# Tuning a nanobody against an antibiotic biosynthesis monooxygenase

A tyrosine on one of its helices is the landmark of this site on an antibiotic biosynthesis monooxygenase from Actinomycetota. Hydrophobic residues sit beside it, and a neighbouring helix offers a mix of acidic and basic side chains. All structures and binding effects here are computed estimates, which only experiments could confirm.

Target sequence: MIRSVLYLRPCADAGAEIVDFYRRHRVLERAAQQDGCLGAELQLPTKGSGDVLVTALWRDADAYRGWLDNPVRAENADVLGYLVENFDAGVSGETYEVVLRVEPR

Starting nanobody: QVQLVESGGGLVQPGGSLRLSCAASGFTISDYVMNWYRQVPGQGLEWVTSILPDGRTLYADSVKGRFTVSRDNPKSTVSLQMNSLKPEDTGVYYCMARSKKKKKYIHWGQGTQVTVSS

Predicted structure:
């Protein structure tokens, strides 16, 4: 099980604009339809500044690679170049193997 | 010197319209993301809309379909057409210019008051 984490540094606190982009283009909903996606989320920092995170949980690395290769992911991604510092349209998130997981009580 | 000046604010009844203007001087807006923010009484600064250098627009859900942002690069102006105004739209509206350059050039206007009163 793999967790992906994409770190987006907002230009000039453009966090709300990044949220609008993801909502308008239903990026997370489309990621959730990818085979092997177990869930996806967008996070804002709880304090005023910081990265916007795009996180998802994947059955395996092949499922995440399938999402990276899905053309839907690239649709309108150039808009993020105006909202995210040093954005490269080909950038992917960092991945982590889930080695310990606890369900809520 | 770099300056943004908003104008066109005022008092309007619910359902009315206003057109805000933002005039830029001392820099070229053509490569800037131009933005409108508002300070709502009792709340923080709220993002309203953005217009990208290539003309694409972004809108907060609360204004989508009612507000239209536009830019006139030759005249160094940005406009915000506000239709179907609601009391919730009351606030001080700020124009902000943001460059994509690594140095993060940011310029703020002084604001214009919009009051929607029933």

Numbering is sequential along each chain, with no antibody scheme applied. At the start, the binder's Val33, Leu52, Pro53 and Lys100 gather around that tyrosine, the target's Tyr82. The framework takes part too: binder Trp47 lies across the target's Ala16, Glu17 and Asp20. Each variant is built on the best design so far, the template, and compared with it. Mutations are always in the binder.

## 1. Thr28→Ser/Lys104→Glu

Thr28 in CDR1 has no lasting contact with the target, while Lys104 in CDR3 forms a salt bridge with the target's Glu85. By the model's reckoning, this variant is a stronger binder, and it becomes the template.

Neither new residue holds a contact, though binder Leu58 now reaches the target's Asp20. The salt bridge is evidently dispensable, but the contacts do not explain the gain, and neither mutation can be credited alone.

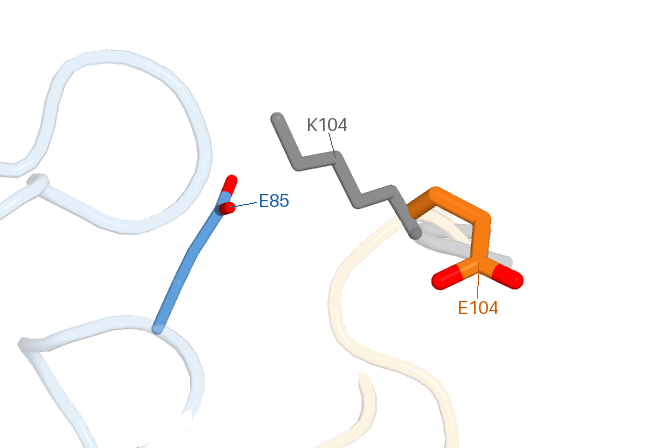
Lys104→Glu near Glu85, with the old side chain in gray, the new one in orange and target residues in blue. Here and below, any dashes link polar atoms that lie close in one sampled model; the text follows the consensus of the predictions, so the two can differ.

## 2. Arg56→Ile/Ser99→Asp

Arg56 in CDR2 pairs with the target's Asp78 and rests against Val79. Ser99 in CDR3 makes no persistent contact. Here the mutations are predicted to lower binding sharply, and the template stays.

No reliable binding pose emerges. Isoleucine cannot replace the salt bridge, and aspartate adds negative charge against a largely acidic site, so either could be responsible.

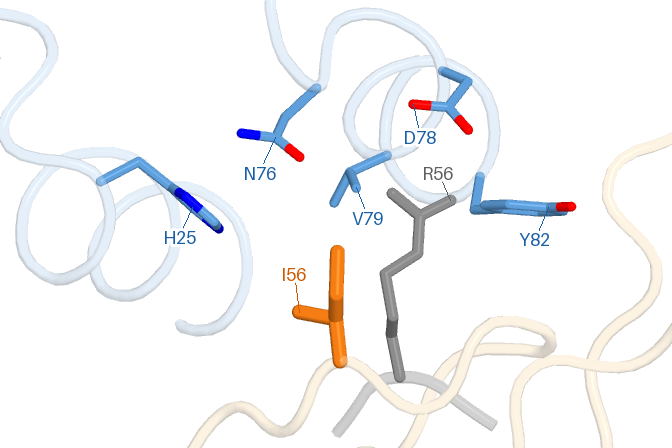
Arg56→Ile with the target's Asn76, Asp78, Val79 and Tyr82.

## 3. Arg98→Lys/Ile106→Leu

In CDR3, Arg98 leans on the target's Cys11 and hydrogen-bonds to the backbone of Tyr82, while Ile106 touches Ala12. In our computational screen, this pair is predicted to weaken binding greatly, so it is dropped.

The complex cannot be placed with confidence. Lysine keeps the charge but lacks arginine's reach and flat hydrogen-bonding head, which may matter, although the reshaped side chain at 106 could also contribute.

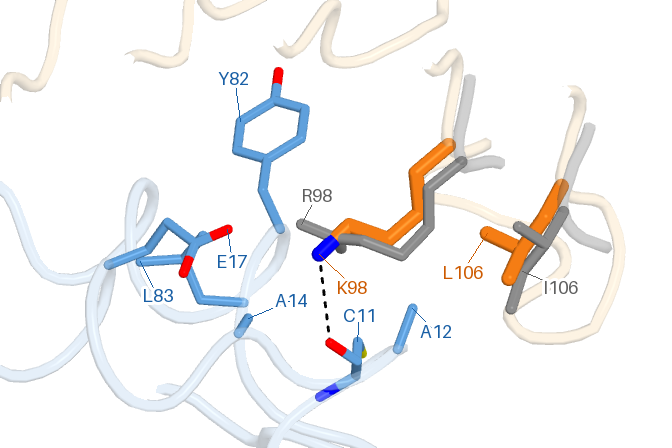
Arg98→Lys/Ile106→Leu near the target's Cys11, Ala12 and Tyr82.

## 4. Asp54→Asn

Asp54 in CDR2 sits close to a like charge, the target's Asp78. The model rates the asparagine variant a far weaker binder, and it is discarded.

Removing the apparent repulsion leaves no convincing pose, a result the interface contacts cannot explain. Perhaps the aspartate holds the CDR2 turn in shape or positions binder Arg56.

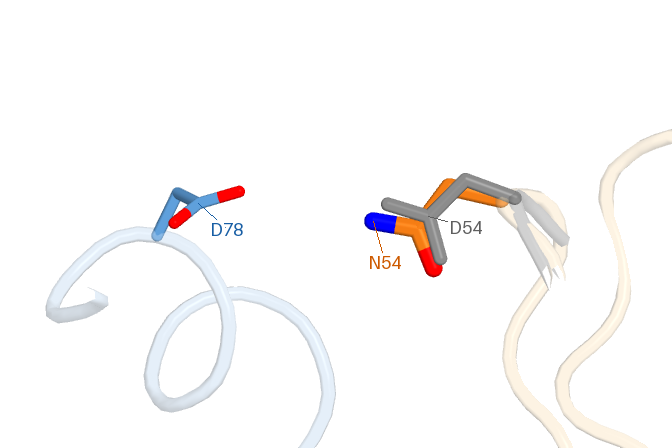
Asp54→Asn beside the target's Asp78, with the variant laid onto the earlier design's pose.

## 5. Asn35→Asp/Arg98→Leu

Asn35 in CDR1 only grazes the target's Glu17, and Arg98 links to its Cys11 and Tyr82. Here predicted binding falls steeply, so neither mutation is kept.

The model finds no dependable arrangement. Leucine cannot donate arginine's hydrogen bond, and Asp35 would put a negative charge near Glu17. Both are plausible causes.

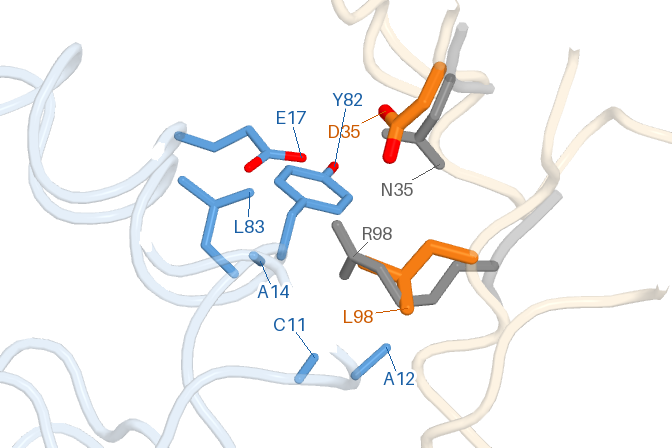
Asn35→Asp/Arg98→Leu with the target's Cys11, Glu17 and Tyr82.

## 6. Tyr59→Ser

Tyr59 in CDR2 makes only glancing contact with the target's Asp20 and Arg24. In the screen, serine is predicted to strengthen binding, and this variant becomes the template.

Ser59 hydrogen-bonds to Arg24 and, through its backbone, to Asp20. Next door, binder Leu58 trades contact with the target's Glu17 for Phe21. The smaller side chain probably lets this strand settle closer to the helix.

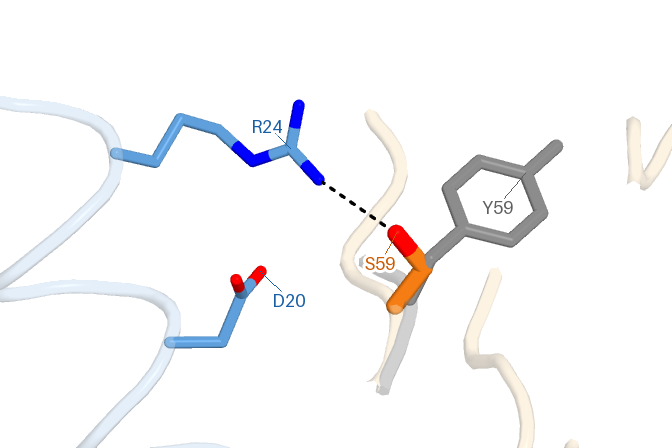
Tyr59→Ser facing the target's Asp20 and Arg24.

## 7. Lys100→Tyr/Lys103→Arg

In CDR3, Lys100 lies against the target's Gly81 and Tyr82, and Lys103 forms a salt bridge with Glu85. By the model's reckoning, this variant binds about as well as the template, which stays in place.

Tyr100 keeps only the Tyr82 contact, and Arg103 has no regular partner. Binder Leu58 and Ile106 pick up the target's Glu17 and Ala12, respectively, perhaps offsetting the losses. Again, a bridge to Glu85 looks optional.

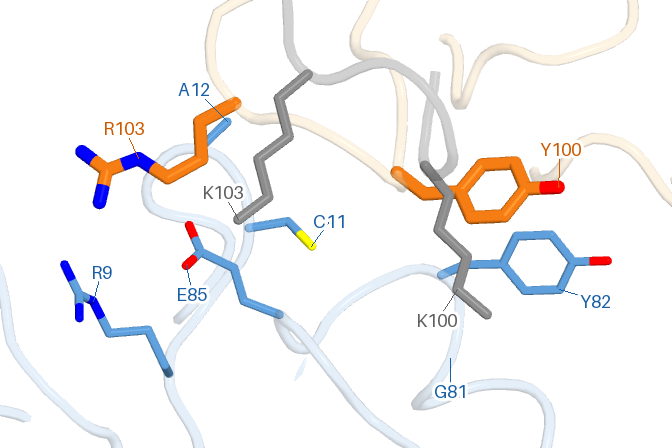
Lys100→Tyr/Lys103→Arg around the target's Gly81, Tyr82 and Glu85.

## 8. Pro53→Leu/Arg56→Thr

Pro53 in CDR2 sits against the target's Tyr82, and Arg56 engages Asp78 and Val79. Here the pair is expected to reduce binding severely, and it is set aside.

No trustworthy pose remains. The variant gives up both a salt bridge and a proline that probably stiffens the loop, and the two effects cannot be separated.

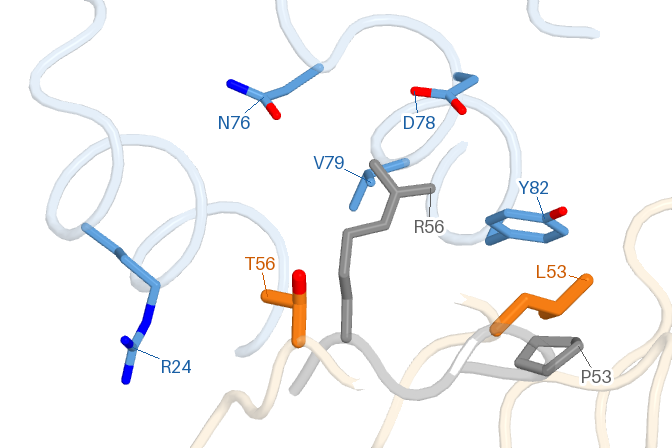
Pro53→Leu/Arg56→Thr near the target's Asp78, Val79 and Tyr82.

## 9. Pro53→Glu/Leu58→Tyr

Pro53 touches the target's Tyr82, while Leu58, also in CDR2, nestles among Asp20, Phe21 and Leu83. The screen predicts much weaker binding, so the template is unchanged.

The docking geometry becomes uncertain. Tyrosine may be too large for the leucine's niche, and glutamate would bring another acid toward the target's Asp78.

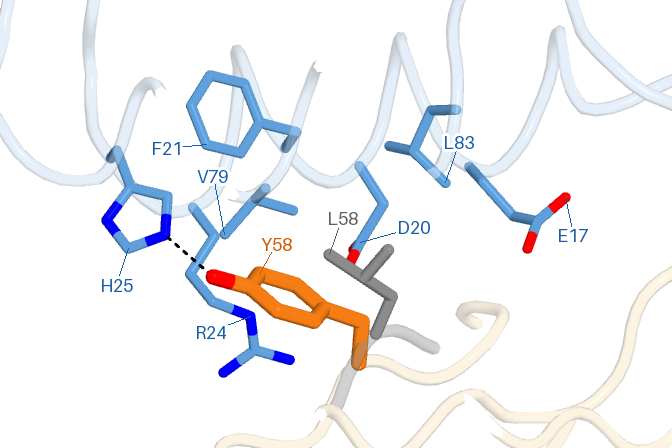
Leu58→Tyr among the target's Asp20, Phe21, Val79 and Leu83.

## 10. Leu52→Phe

Leu52 in CDR2 makes hydrophobic contact with the target's Val79 and Tyr82. The model puts the phenylalanine variant about level with the template, so leucine stays.

The ring keeps both contacts and adds the target's Leu83, which binder Leu58 gives up while gaining Glu17. Binder Arg98 exchanges its bond to the Tyr82 backbone for a salt bridge with Glu17, and Arg56 gains a hydrogen bond to the target's Asn76. The extra bulk seems to redistribute contacts without net benefit.

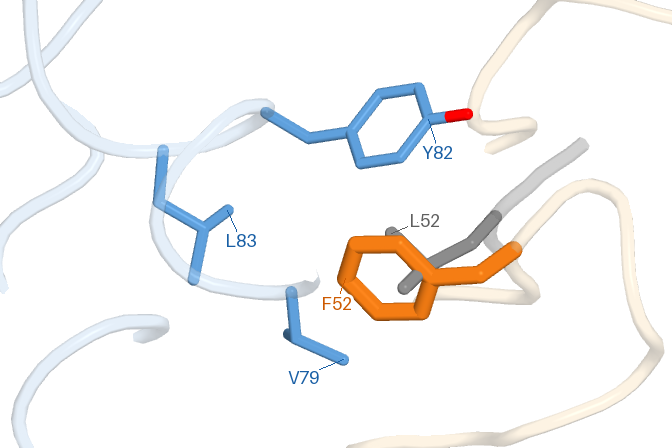
Leu52→Phe against the target's Val79, Tyr82 and Leu83.

## 11. Leu52→His/Pro53→Ser

These CDR2 neighbours both touch the target's Tyr82, and Leu52 also covers Val79. Here the mutations cut predicted binding heavily and are not carried forward.

The model cannot settle on a pose. Two polar side chains now face a hydrophobic patch, probably a poor match, and the loop also loses proline's rigidity.

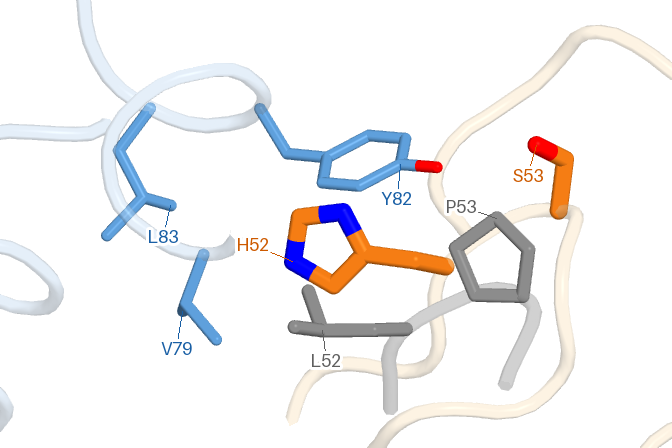
Leu52→His/Pro53→Ser with the target's Val79, Tyr82 and Leu83.

## 12. Leu58→Ile/Ser59→Thr

Leu58 fits against the target's Asp20, Phe21 and Leu83, and Ser59 hydrogen-bonds to Asp20 and Arg24. In our screen, this pair is predicted to weaken binding drastically, and the template stands.

There is no credible pose to inspect. Both replacements branch at the beta carbon, adding bulk right beside the backbone, which may keep the strand from lying close to the helix.

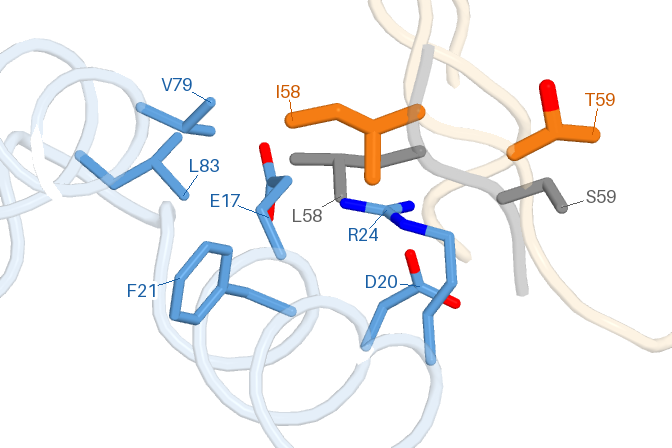
Leu58→Ile/Ser59→Thr near the target's Asp20, Phe21, Arg24 and Leu83.

## 13. Lys100→Ser

Lys100 in CDR3 rests on the target's Gly81 and Tyr82. By the model's reckoning, the serine variant is a stronger binder, and it takes over as the template.

Ser100 still touches Tyr82. Binder Lys103 now lies against the target's Cys11 and hydrogen-bonds to the backbones of Gly81 and Val84. A small residue at 100 likely makes room for that lysine, whose positive charge would suit the carbonyls at the helix end. That would fit variant 7, where bulky Tyr100 alongside Arg103 brings no gain.

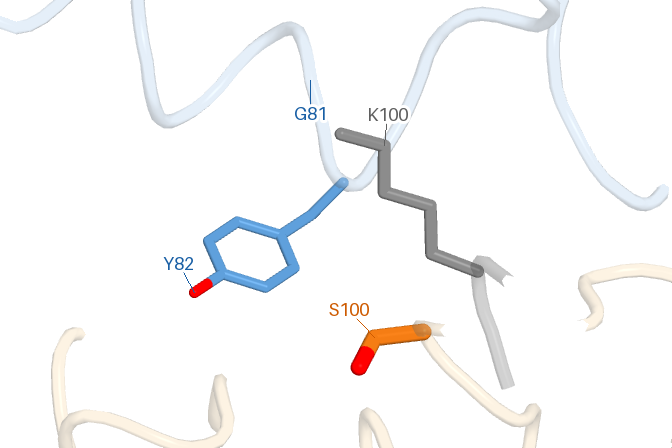
Lys100→Ser beside the target's Gly81 and Tyr82.

## 14. Leu52→Tyr

Leu52 covers the target's Val79 and Tyr82. Here tyrosine is predicted to lower binding substantially, so the leucine is retained.

Tyr52 touches Tyr82 and Leu83 and hydrogen-bonds to the target's Glu17, but leaves Val79. Binder Ser50 also bonds to Glu17, while binder Tyr37 switches from Glu17 to the target's Asp13 backbone. Binder Thr57 loses its bond to Arg24, and Leu58 slips from Leu83 to Glu17. Since phenylalanine was tolerated on the previous template, the hydroxyl is the likely problem, pulling the interface out of register.

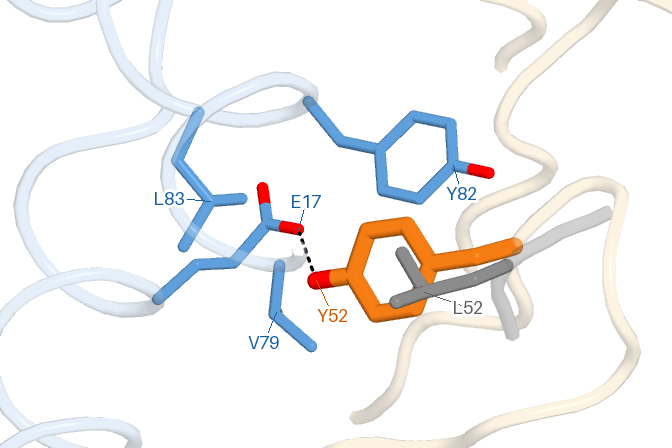
Leu52→Tyr with the target's Glu17, Val79, Tyr82 and Leu83.

## 15. Asp54→Val/Thr57→Lys

In CDR2, Asp54 lies near the target's Asp78, and the backbone of Thr57 hydrogen-bonds to Arg24. The screen predicts a large loss of binding, and the variant is dropped.

No pose is well supported. Lysine could in principle keep a backbone bond, so suspicion falls more on losing Asp54, as in variant 4, though Lys57 is not cleared.

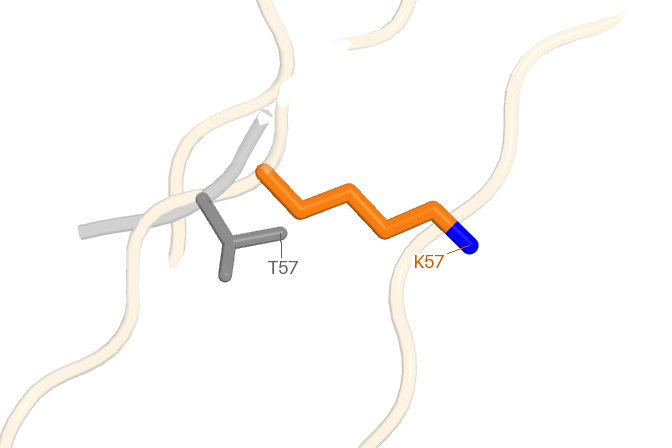
Thr57→Lys, with no target residue close enough to be drawn.

## 16. Asp54→Asn/Ser59→Tyr

Asp54 neighbours the target's Asp78, and Ser59 bonds to Asp20 and Arg24. The model judges this variant a much weaker binder, leaving the template as it is.

The binding mode is again unresolved. Restoring Tyr59 probably undoes the gain of variant 6, but earlier designs dock with that tyrosine. Asn54, already disruptive alone, is the likelier cause of the lost pose.

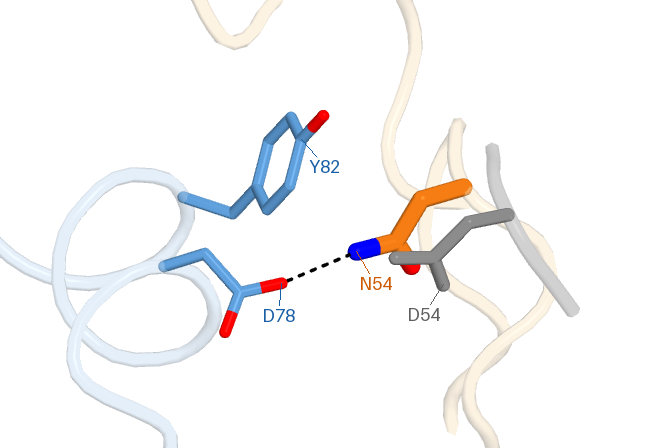
Asp54→Asn near the target's Asp78 and Tyr82.

## 17. Ser50→Arg/Arg98→Tyr

Ser50 in CDR2 just brushes the target's Glu17, while Arg98 contacts Cys11 and the Tyr82 backbone. Here computed binding drops markedly, and both mutations are discarded.

The model offers no firm placement. Arg50 could pair with Glu17 but may be too bulky for this spot. Every replacement of Arg98 has fared badly, though always alongside another mutation.

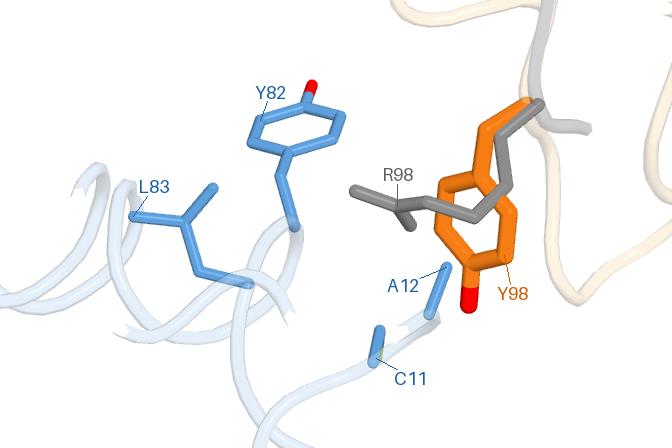
Arg98→Tyr near the target's Cys11, Ala12, Tyr82 and Leu83, with the variant laid onto the earlier design's pose.

## 18. Arg56→Ser

Arg56 forms a salt bridge with the target's Asp78 and lies along Val79. In our screen, serine is predicted to weaken binding greatly, so arginine stays.

Ser56 loses the bridge and scarcely reaches Val79. Binder Thr57 also loses its bond to the target's Arg24, while Leu58 gains contact with Glu17. This single mutation suggests that arginine's charge and length anchor CDR2, consistent with variants 2 and 8.

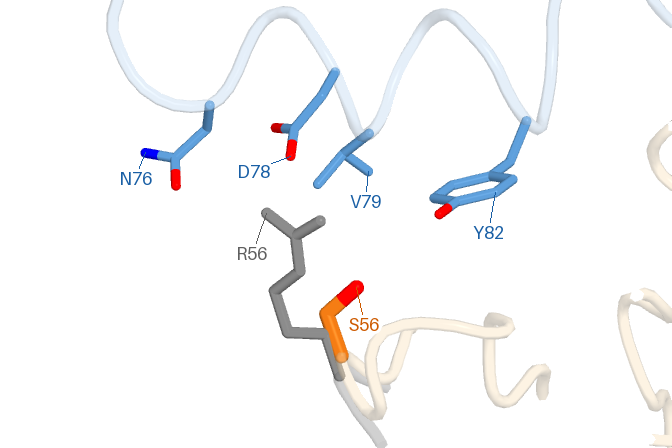
Arg56→Ser with the target's Asn76, Asp78, Val79 and Tyr82.

## The resulting design

The best design is variant 13, carrying Thr28→Ser/Tyr59→Ser/Lys100→Ser/Lys104→Glu. It is predicted to bind far better than the starting nanobody, with moderate confidence in the modelled interface.

Final sequence: QVQLVESGGGLVQPGGSLRLSCAASGFSISDYVMNWYRQVPGQGLEWVTSILPDGRTLSADSVKGRFTVSRDNPKSTVSLQMNSLKPEDTGVYYCMARSSKKKEYIHWGQGTQVTVSS

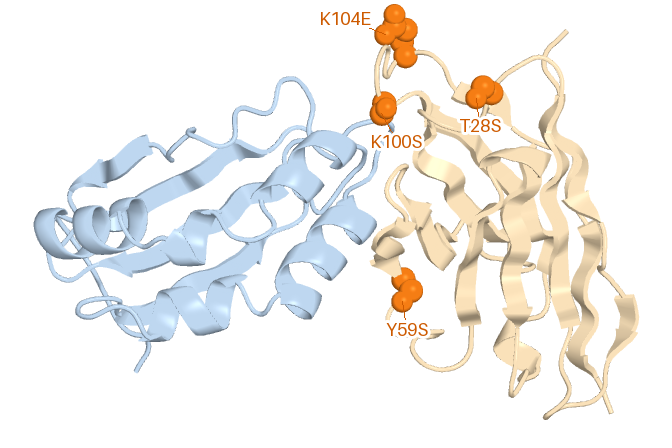
The final complex, with the target in pale blue, the binder in pale orange and side chains that differ from the start as orange spheres.

## What this target wants

The predictions favor nonpolar cover for the target's Val79, Tyr82, Leu83 and Phe21, supplied by binder Val33, Leu52, Pro53 and Leu58. Position 52 accepts leucine or phenylalanine, but tyrosine is disfavored. Around that patch, they favor Arg56 against the target's Asp78 and, less conclusively, Arg98 by Cys11 and the Tyr82 backbone. The framework contacts from Tyr37, Trp47, Asp61 and Lys64 persist in the final design but are untested.

Small side chains are favored at binder positions 59 and 100, where serine appears to let hydrogen bonds form with the target's Asp20 and Arg24, and from binder Lys103 to the Gly81 and Val84 backbones. Salt bridges to the target's Glu85 seem unnecessary.

The predictions argue against shortening Arg56 or neutralizing Asp54, however awkward its charge looks. Replacing Pro53, Leu58 or Arg98 also looks risky, even with similar residues, although that evidence comes only from paired mutations.